Designing a nanobody against the Sm-like protein LSm6

How do you grip a surface where a tryptophan and a chain-ending leucine sit among charged, mostly acidic side chains? A binder has to cover the greasy groups without stranding the charges away from water. That is the problem at this site on U6 snRNA-associated Sm-like protein LSm6 from Basidiomycota. All structures here, and all verdicts on binding, are computed rather than measured.

Target: MSSPEPQGEPQPVSGSPSEFLRNIVGKRVKVRIGSGVDYTGLLTCLDGYMNVALEQAEEWAGEVKTAAYGDCFLRGNNVLYISALEDL

Starting nanobody: EVQLVESGGGLVQTGDSLRLSCAASGSLTNVIKEAWFRQAPGKQRELVARVASDGTTTYADFAKVRFTISRDTAKQTVYLQMSSLRPEDTAVYYCAVQLYLRNYWGQGTQVTVSS

Predicted structure:
């Protein structure tokens, strides 16, 4: 499931938060939740409430992998931020 | 928190060699890849070379013959040996390190090659 594309705004400014979120679907990401735990995985869905679907998700406490999941859903109210993980 | 610091850049003449170094301040664990990128004025940043944790190297076409990436794991340092430098190699050179949870980038070091 993919997020709907955001509607264009009348302002000429690029780089809006909606454009950022739309552009990271399909990429590997890190998701930080309120407990301080991180999840990594392939972002397959992101909605307007910051609900997140990941494939091949892994859970991290600091730099220690604590779990590996297949598909994982994270409720948006727990999400502090999402960042892209660039493959060099 | 880790910081990457590039060094070894400067002004040189066509045909000269330079060795760039990138040292990490702080411990790096589980490094996946280390790489050098460059950005010339008005151009997009481009890969120069990278080395994966298994030692596999990849070079951009312009670098394959003249540049060599290497690393010293004990010093947490990655190098770029540049030979037969040309004016078109003039750019800011950036090192980057990929870990599982994030990438780190250096601030860049200027290389200027005069004719």

Numbering is sequential along each chain, with no antibody scheme. At the start, binder Phe37, Arg50, Gln98, Asn103 and Trp105 surround target Leu88, and binder Lys33 forms a salt bridge with target Asp87. Binder Tyr100 and Leu101 rest on target Trp60. Each round mutates the working design, meaning the best so far, and only improvements carry forward.

Round 1 tries L101F/N103S in CDR3. Leu101 lies against target Trp60, while Asn103 touches target Leu88 and hydrogen-bonds to the Glu86 backbone. The predicted effect is unfavorable for binding. The variant cannot be placed reliably, so contacts offer no explanation.

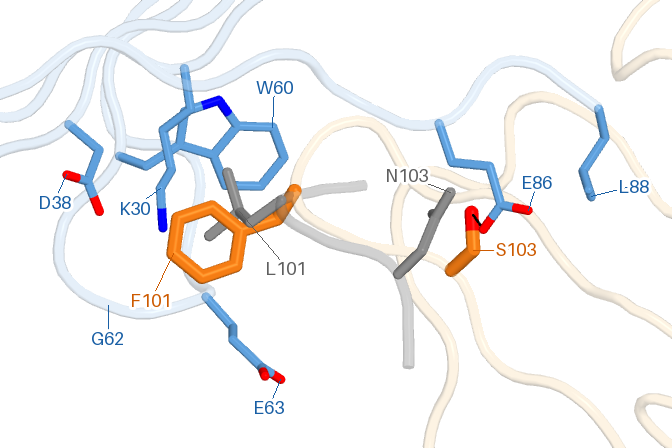
L101F/N103S, with old side chains gray, new ones orange, and target residues including Trp60, Glu86 and Leu88 blue. Dashes in these pictures mark polar contacts in a single prediction; the text follows the consensus of the predictions, so the two can differ.

Round 2 makes Q98K/L101E. Besides Leu101, this replaces CDR3 Gln98, which hydrogen-bonds to target Asp87 and the Leu88 backbone. Swapped into the working design, the pair severely impairs predicted binding. No trustworthy pose emerges, but burying either new charge could be costly.

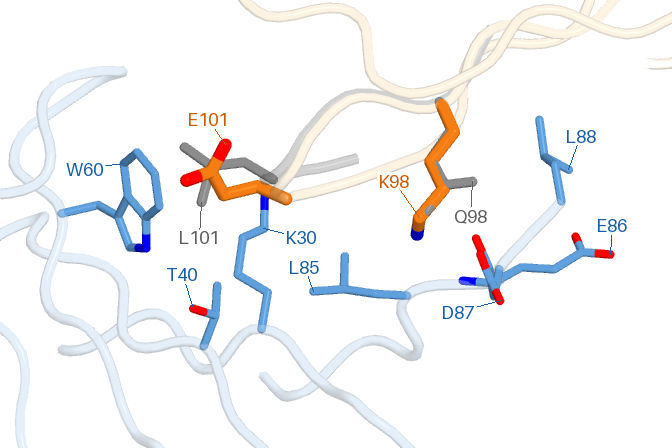
Q98K/L101E laid onto the earlier pose, near target Trp60, Asp87 and Leu88.

Round 3, R50K/Y100F/L101N, changes CDR2 Arg50, which touches target Leu88, and both CDR3 residues on target Trp60. The thing to know about this set is that it weakens the modelled interaction. The binder's placement is uncertain, and no single mutation can be blamed.

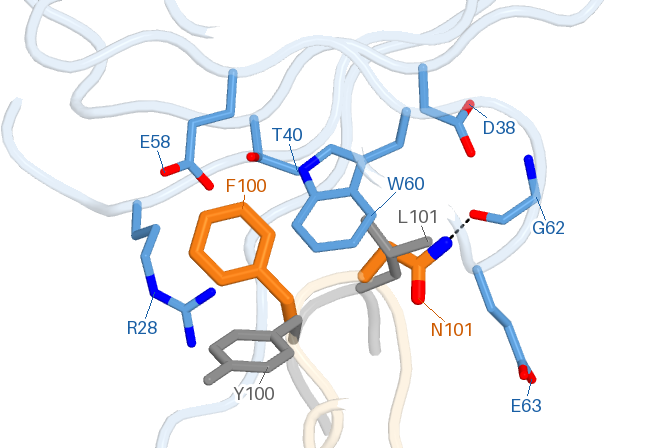
Y100F/L101N near target Glu58, Trp60 and Glu63.

Round 4, R50Y/L99G, again replaces the arginine beside target Leu88, along with CDR3 Leu99, which has no persistent target contact. Relative to the working design, this makes a better predicted binder, and both mutations carry forward. Neither new residue holds a target contact, but binder Asn30 now reaches target Trp60 and the Glu63 backbone. An indirect effect on loop shape is plausible, from either mutation.

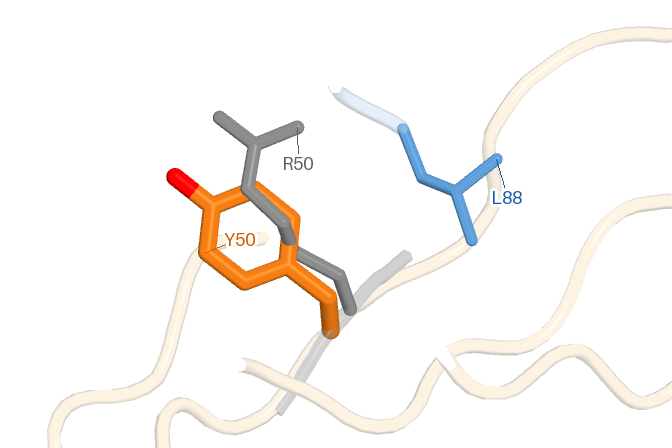
R50Y shown with target Leu88.

Round 5 tries T29S/N30S/Y104W. In CDR1, Thr29 and Asn30 hydrogen-bond to target Glu63, and Asn30 also leans on Trp60; CDR3 Tyr104 only grazes that glutamate. The computed effect on binding is unfavorable. Ser29 keeps its bond, Ser30 merely brushes target Glu63, and Trp104 finds no lasting partner. Losing the asparagine's contacts is the likeliest cause, though it is not isolated.

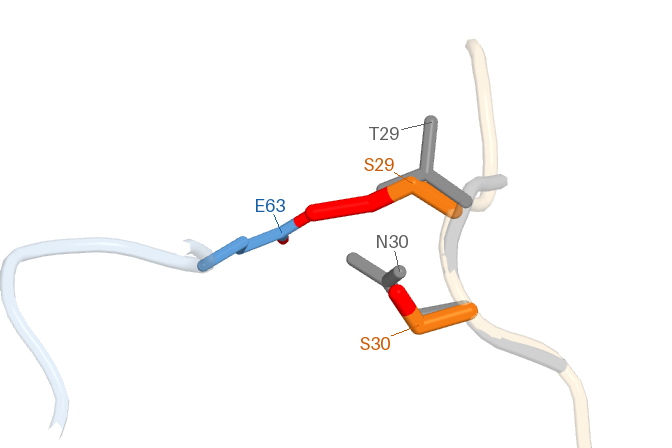
T29S/N30S near target Glu63, with the old binder laid onto the new pose.

Round 6 makes Y100F/L101S. Both old residues cover target Trp60, and Leu101 by now also touches target Glu63 and bonds through its backbone to target Lys30. In the working design, these mutations sharply impair predicted binding. There is no dependable pose, and the loss of tyrosine's hydroxyl is confounded with the loss of leucine's bulk.

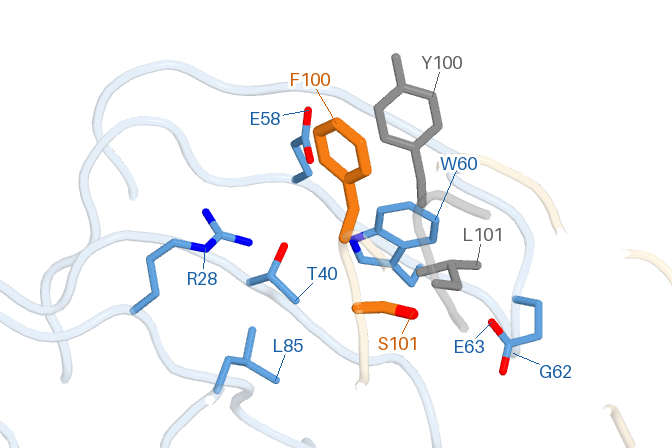
Y100F/L101S near target Glu58, Trp60 and Glu63.

Round 7 takes L101S alone, changing the same leucine on target Trp60 and Glu63. The point to note is that it greatly weakens the predicted interaction. The pose is again unresolved, but serine is probably too small and polar to cover the indole as leucine does. This mutation could account for the previous result by itself.

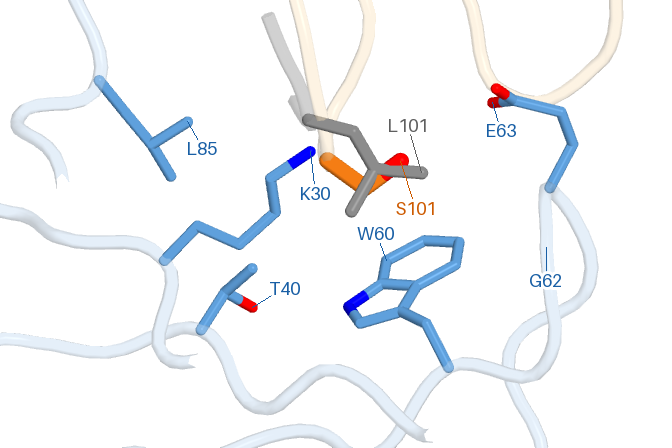
L101S near target Lys30, Trp60 and Glu63.

Round 8, N30F/Y100K/N103R, replaces two binder residues on target Trp60 and the asparagine bonded to the target's Glu86 backbone. Compared with the working design, the result is a far poorer predicted binder. It has no reliable placement. Adding positive charge is evidently no guarantee near an acidic surface, perhaps because the larger side chains disrupt the asparagines' hydrogen bonds.

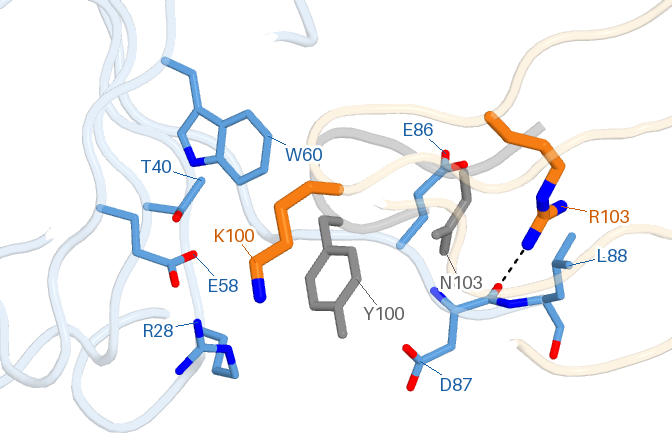
Y100K/N103R near target Trp60, Glu86 and Leu88.

Round 9, N30Y/L101W, puts aromatics at two binder positions that touch target Trp60 and Glu63. The predicted effect is strongly unfavorable for binding. Crowding around the target tryptophan is a reasonable guess, without a settled pose to check it against.

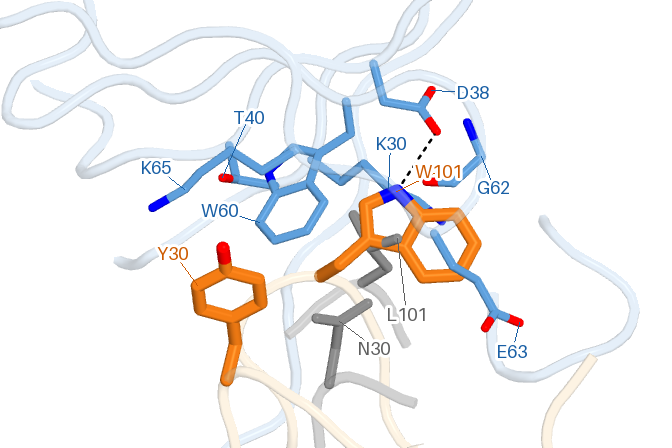
N30Y/L101W near target Lys30, Trp60 and Glu63.

Round 10 makes Y100E, replacing the CDR3 tyrosine on target Trp60. Swapped into the working design, it boosts predicted binding and is kept. Glu100 still lies against the tryptophan, presumably through its methylene groups, but sits near the like charge of target Glu58. These contacts do not explain the gain.

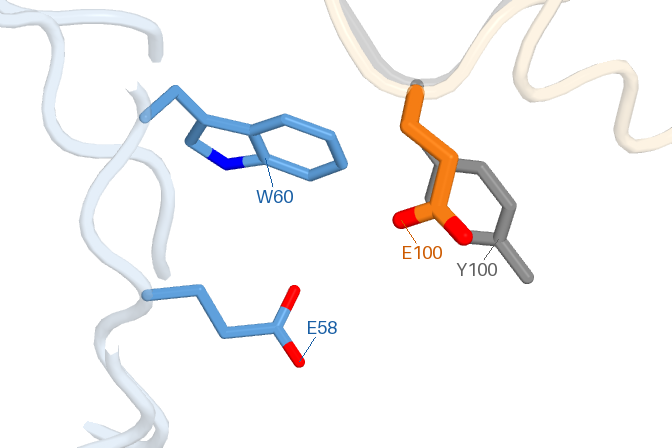
Y100E near target Glu58 and Trp60.

Round 11 tries N103H, where the asparagine touches target Leu88 and bonds to the Glu86 backbone. What matters is that it weakens the modelled interaction. His103 keeps both contacts, so the reason is not visible there; the rigid ring may simply fit less comfortably.

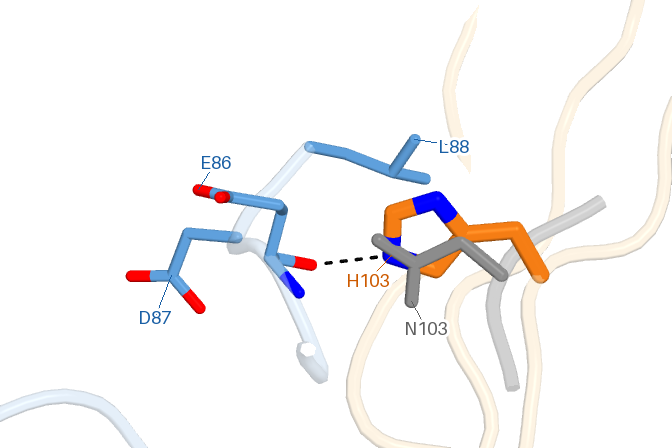
N103H near target Glu86, Asp87 and Leu88.

Round 12 is K33R/E100F/R102D. CDR1 Lys33 pairs with target Asp87 and bonds to the Leu88 backbone, Glu100 touches target Trp60, and CDR3 Arg102 skims target Leu85. Against the working design, this is a much poorer predicted binder. Arg33 makes only glancing contact. Asp102 gains a salt bridge to target Lys30, Phe100 adds a backbone bond to target Arg28, and binder Tyr50 and Ala96 reach target Leu88. Losing the lysine's interactions may outweigh all those gains.

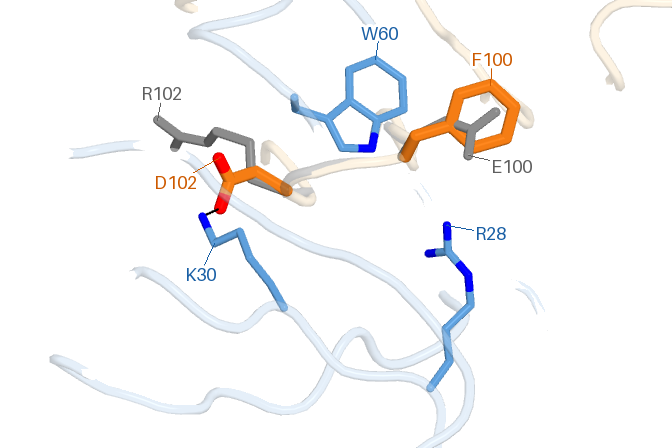
E100F/R102D near target Arg28, Lys30 and Trp60, with the old binder laid onto the new pose.

Round 13, T29S/L101S, changes the threonine bonded to target Glu63 and the leucine against target Lys30 and Trp60. The computed effect is very unfavorable for binding. Ser101 still contacts both partners, but binder Ser29 and Asn30 lose their bonds to target Glu63, which engages binder Arg102 and Tyr104 instead. That rearrangement seems a poor substitute, and L101S was already damaging alone.

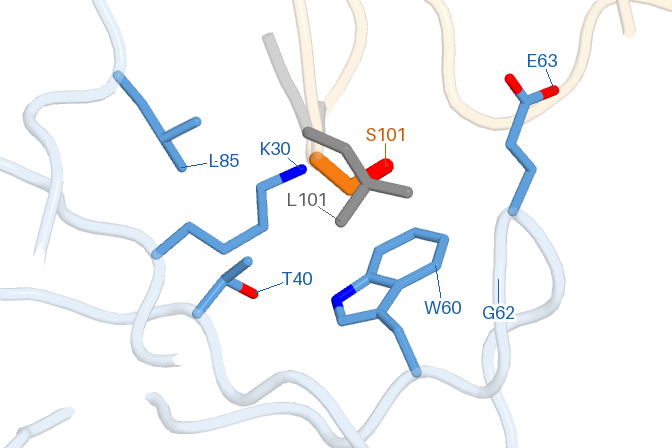
L101S shown with target Lys30, Trp60 and Glu63.

Round 14 isolates L101F, enlarging the side chain on target Lys30 and Trp60. Placed in the working design, it impairs predicted binding. Phe101 additionally reaches target Asp38, Gly62 and Glu63. Binder Tyr104 gains a hydrogen bond to that glutamate, while Thr29 and Asn30 lose theirs. The ring appears to buy extra contact at CDR1's expense.

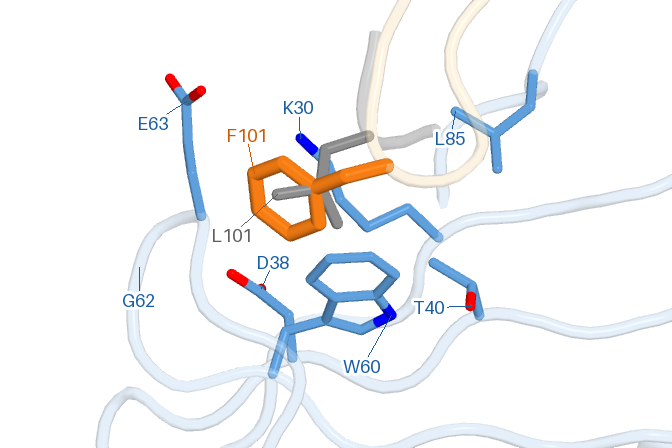
L101F near target Lys30, Asp38, Trp60 and Glu63.

Round 15, T29Y/N30L/Q98D, replaces both CDR1 partners of target Glu63 and the glutamine bonded to target Asp87 and Leu88. The upshot is a greatly weakened predicted interaction. No clear pose is available, but lost hydrogen bonds and a new carboxylate beside target Asp87 could both contribute.

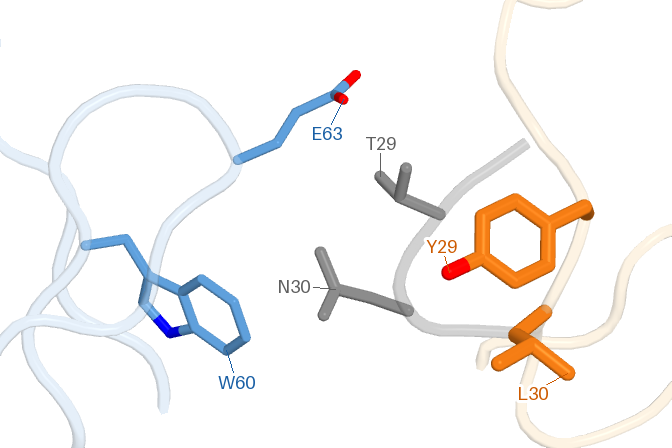
T29Y/N30L laid onto the earlier pose, near target Trp60 and Glu63.

Round 16 makes T29N/D54S. Thr29 bonds to target Glu63, whereas CDR2 Asp54 has no regular target partner. Relative to the working design, this gives a roughly equivalent predicted binder, and it is not adopted. Asn29 keeps the bond and adds packing against the glutamate, suggesting that another small donor is tolerated.

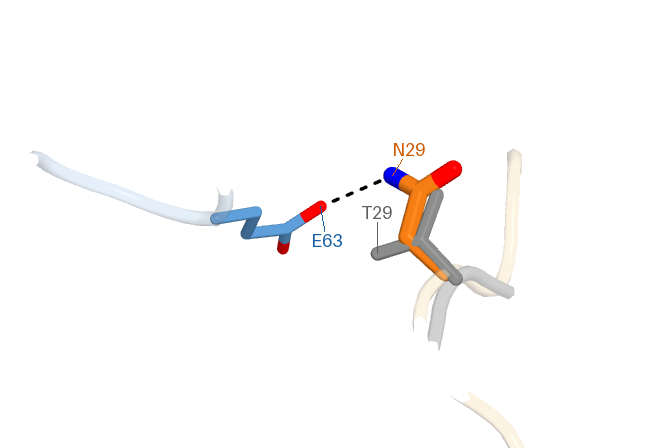
T29N near target Glu63.

Round 17 tries T29N/R102G/Y104M. Alongside the threonine bonded to target Glu63, it changes Arg102, which brushes target Leu85, and Tyr104, which has no stable contact. The predicted effect is favorable for binding, and all three mutations are kept. Asn29 behaves as before, while Gly102 and Met104 add no direct contacts. Binder Ala96 now touches target Leu88, and the Leu101 backbone bonds to target Lys30. Given the previous round, a resettling of CDR3 seems likely, though no mutation is isolated.

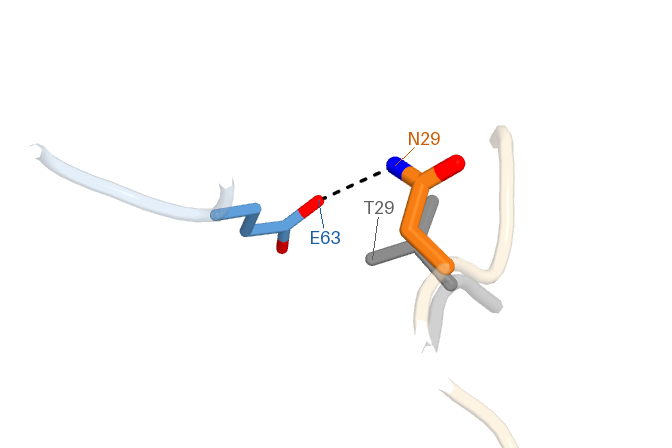
T29N shown with target Glu63.

Round 18, K33R/Q98G/L101S, alters both binder partners of target Asp87 and the leucine on target Lys30 and Trp60. Swapped into the working design, the set drastically impairs predicted binding. The complex cannot be modelled with confidence; probably both halves of the interface lose support.

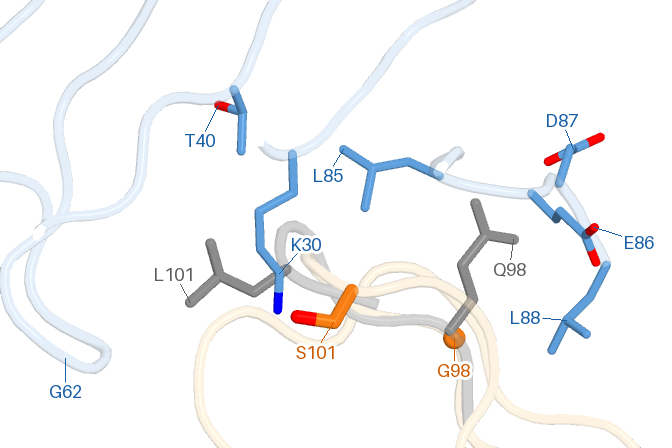
Q98G/L101S laid onto the earlier pose, near target Lys30, Asp87 and Leu88.

Round 19, N29R/Q98N/L101D, changes the binder residues contacting target Glu63, Asp87 and Trp60, respectively. The thing to know is that it severely weakens the predicted interaction. With the pose in doubt, one can only infer that the shorter amide may not reach its partners and that aspartate poorly replaces leucine.

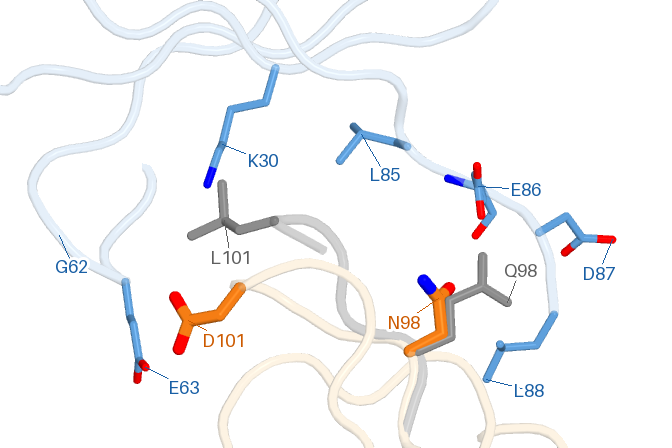
Q98N/L101D laid onto the earlier pose, near target Lys30, Glu63 and Asp87.

The best design overall comes from round 17. It carries T29N/R50Y/L99G/Y100E/R102G/Y104M and is predicted to bind far better than the start, with a confidently modelled interface.

Final sequence: EVQLVESGGGLVQTGDSLRLSCAASGSLNNVIKEAWFRQAPGKQRELVAYVASDGTTTYADFAKVRFTISRDTAKQTVYLQMSSLRPEDTAVYYCAVQGELGNMWGQGTQVTVSS

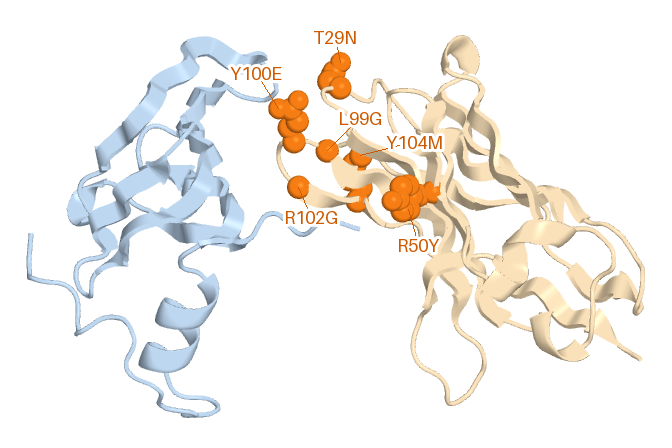
The whole final complex, target pale blue and binder pale orange, with side chains that differ from the start as orange spheres.

The predictions favor a binder that holds two patches. At the target's Glu86 to Leu88 tail, binder Lys33 supplies a salt bridge, Gln98 and Asn103 supply hydrogen bonds, and Phe37, Ala96 and Trp105 pack around the terminal leucine. Every variant that changed Lys33, Gln98 or Asn103 fared worse, although only Asn103 was tested alone.

Around target Trp60 and Glu63, the predictions favor a medium aliphatic side chain, leucine, at binder position 101, asparagine at 30, and a small donor such as threonine or asparagine at 29. Binder position 100 prefers glutamate to tyrosine, possibly because of the salt bridge to target Lys65 seen in the final model. Other gains came with mutations at binder positions 50, 99, 102 and 104, which end up making little direct contact.

The predictions argue against making Leu101 polar or aromatic, against replacing the lysine and amides that hold the target's tail, and against assuming that more contacts or more positive charge will improve a design.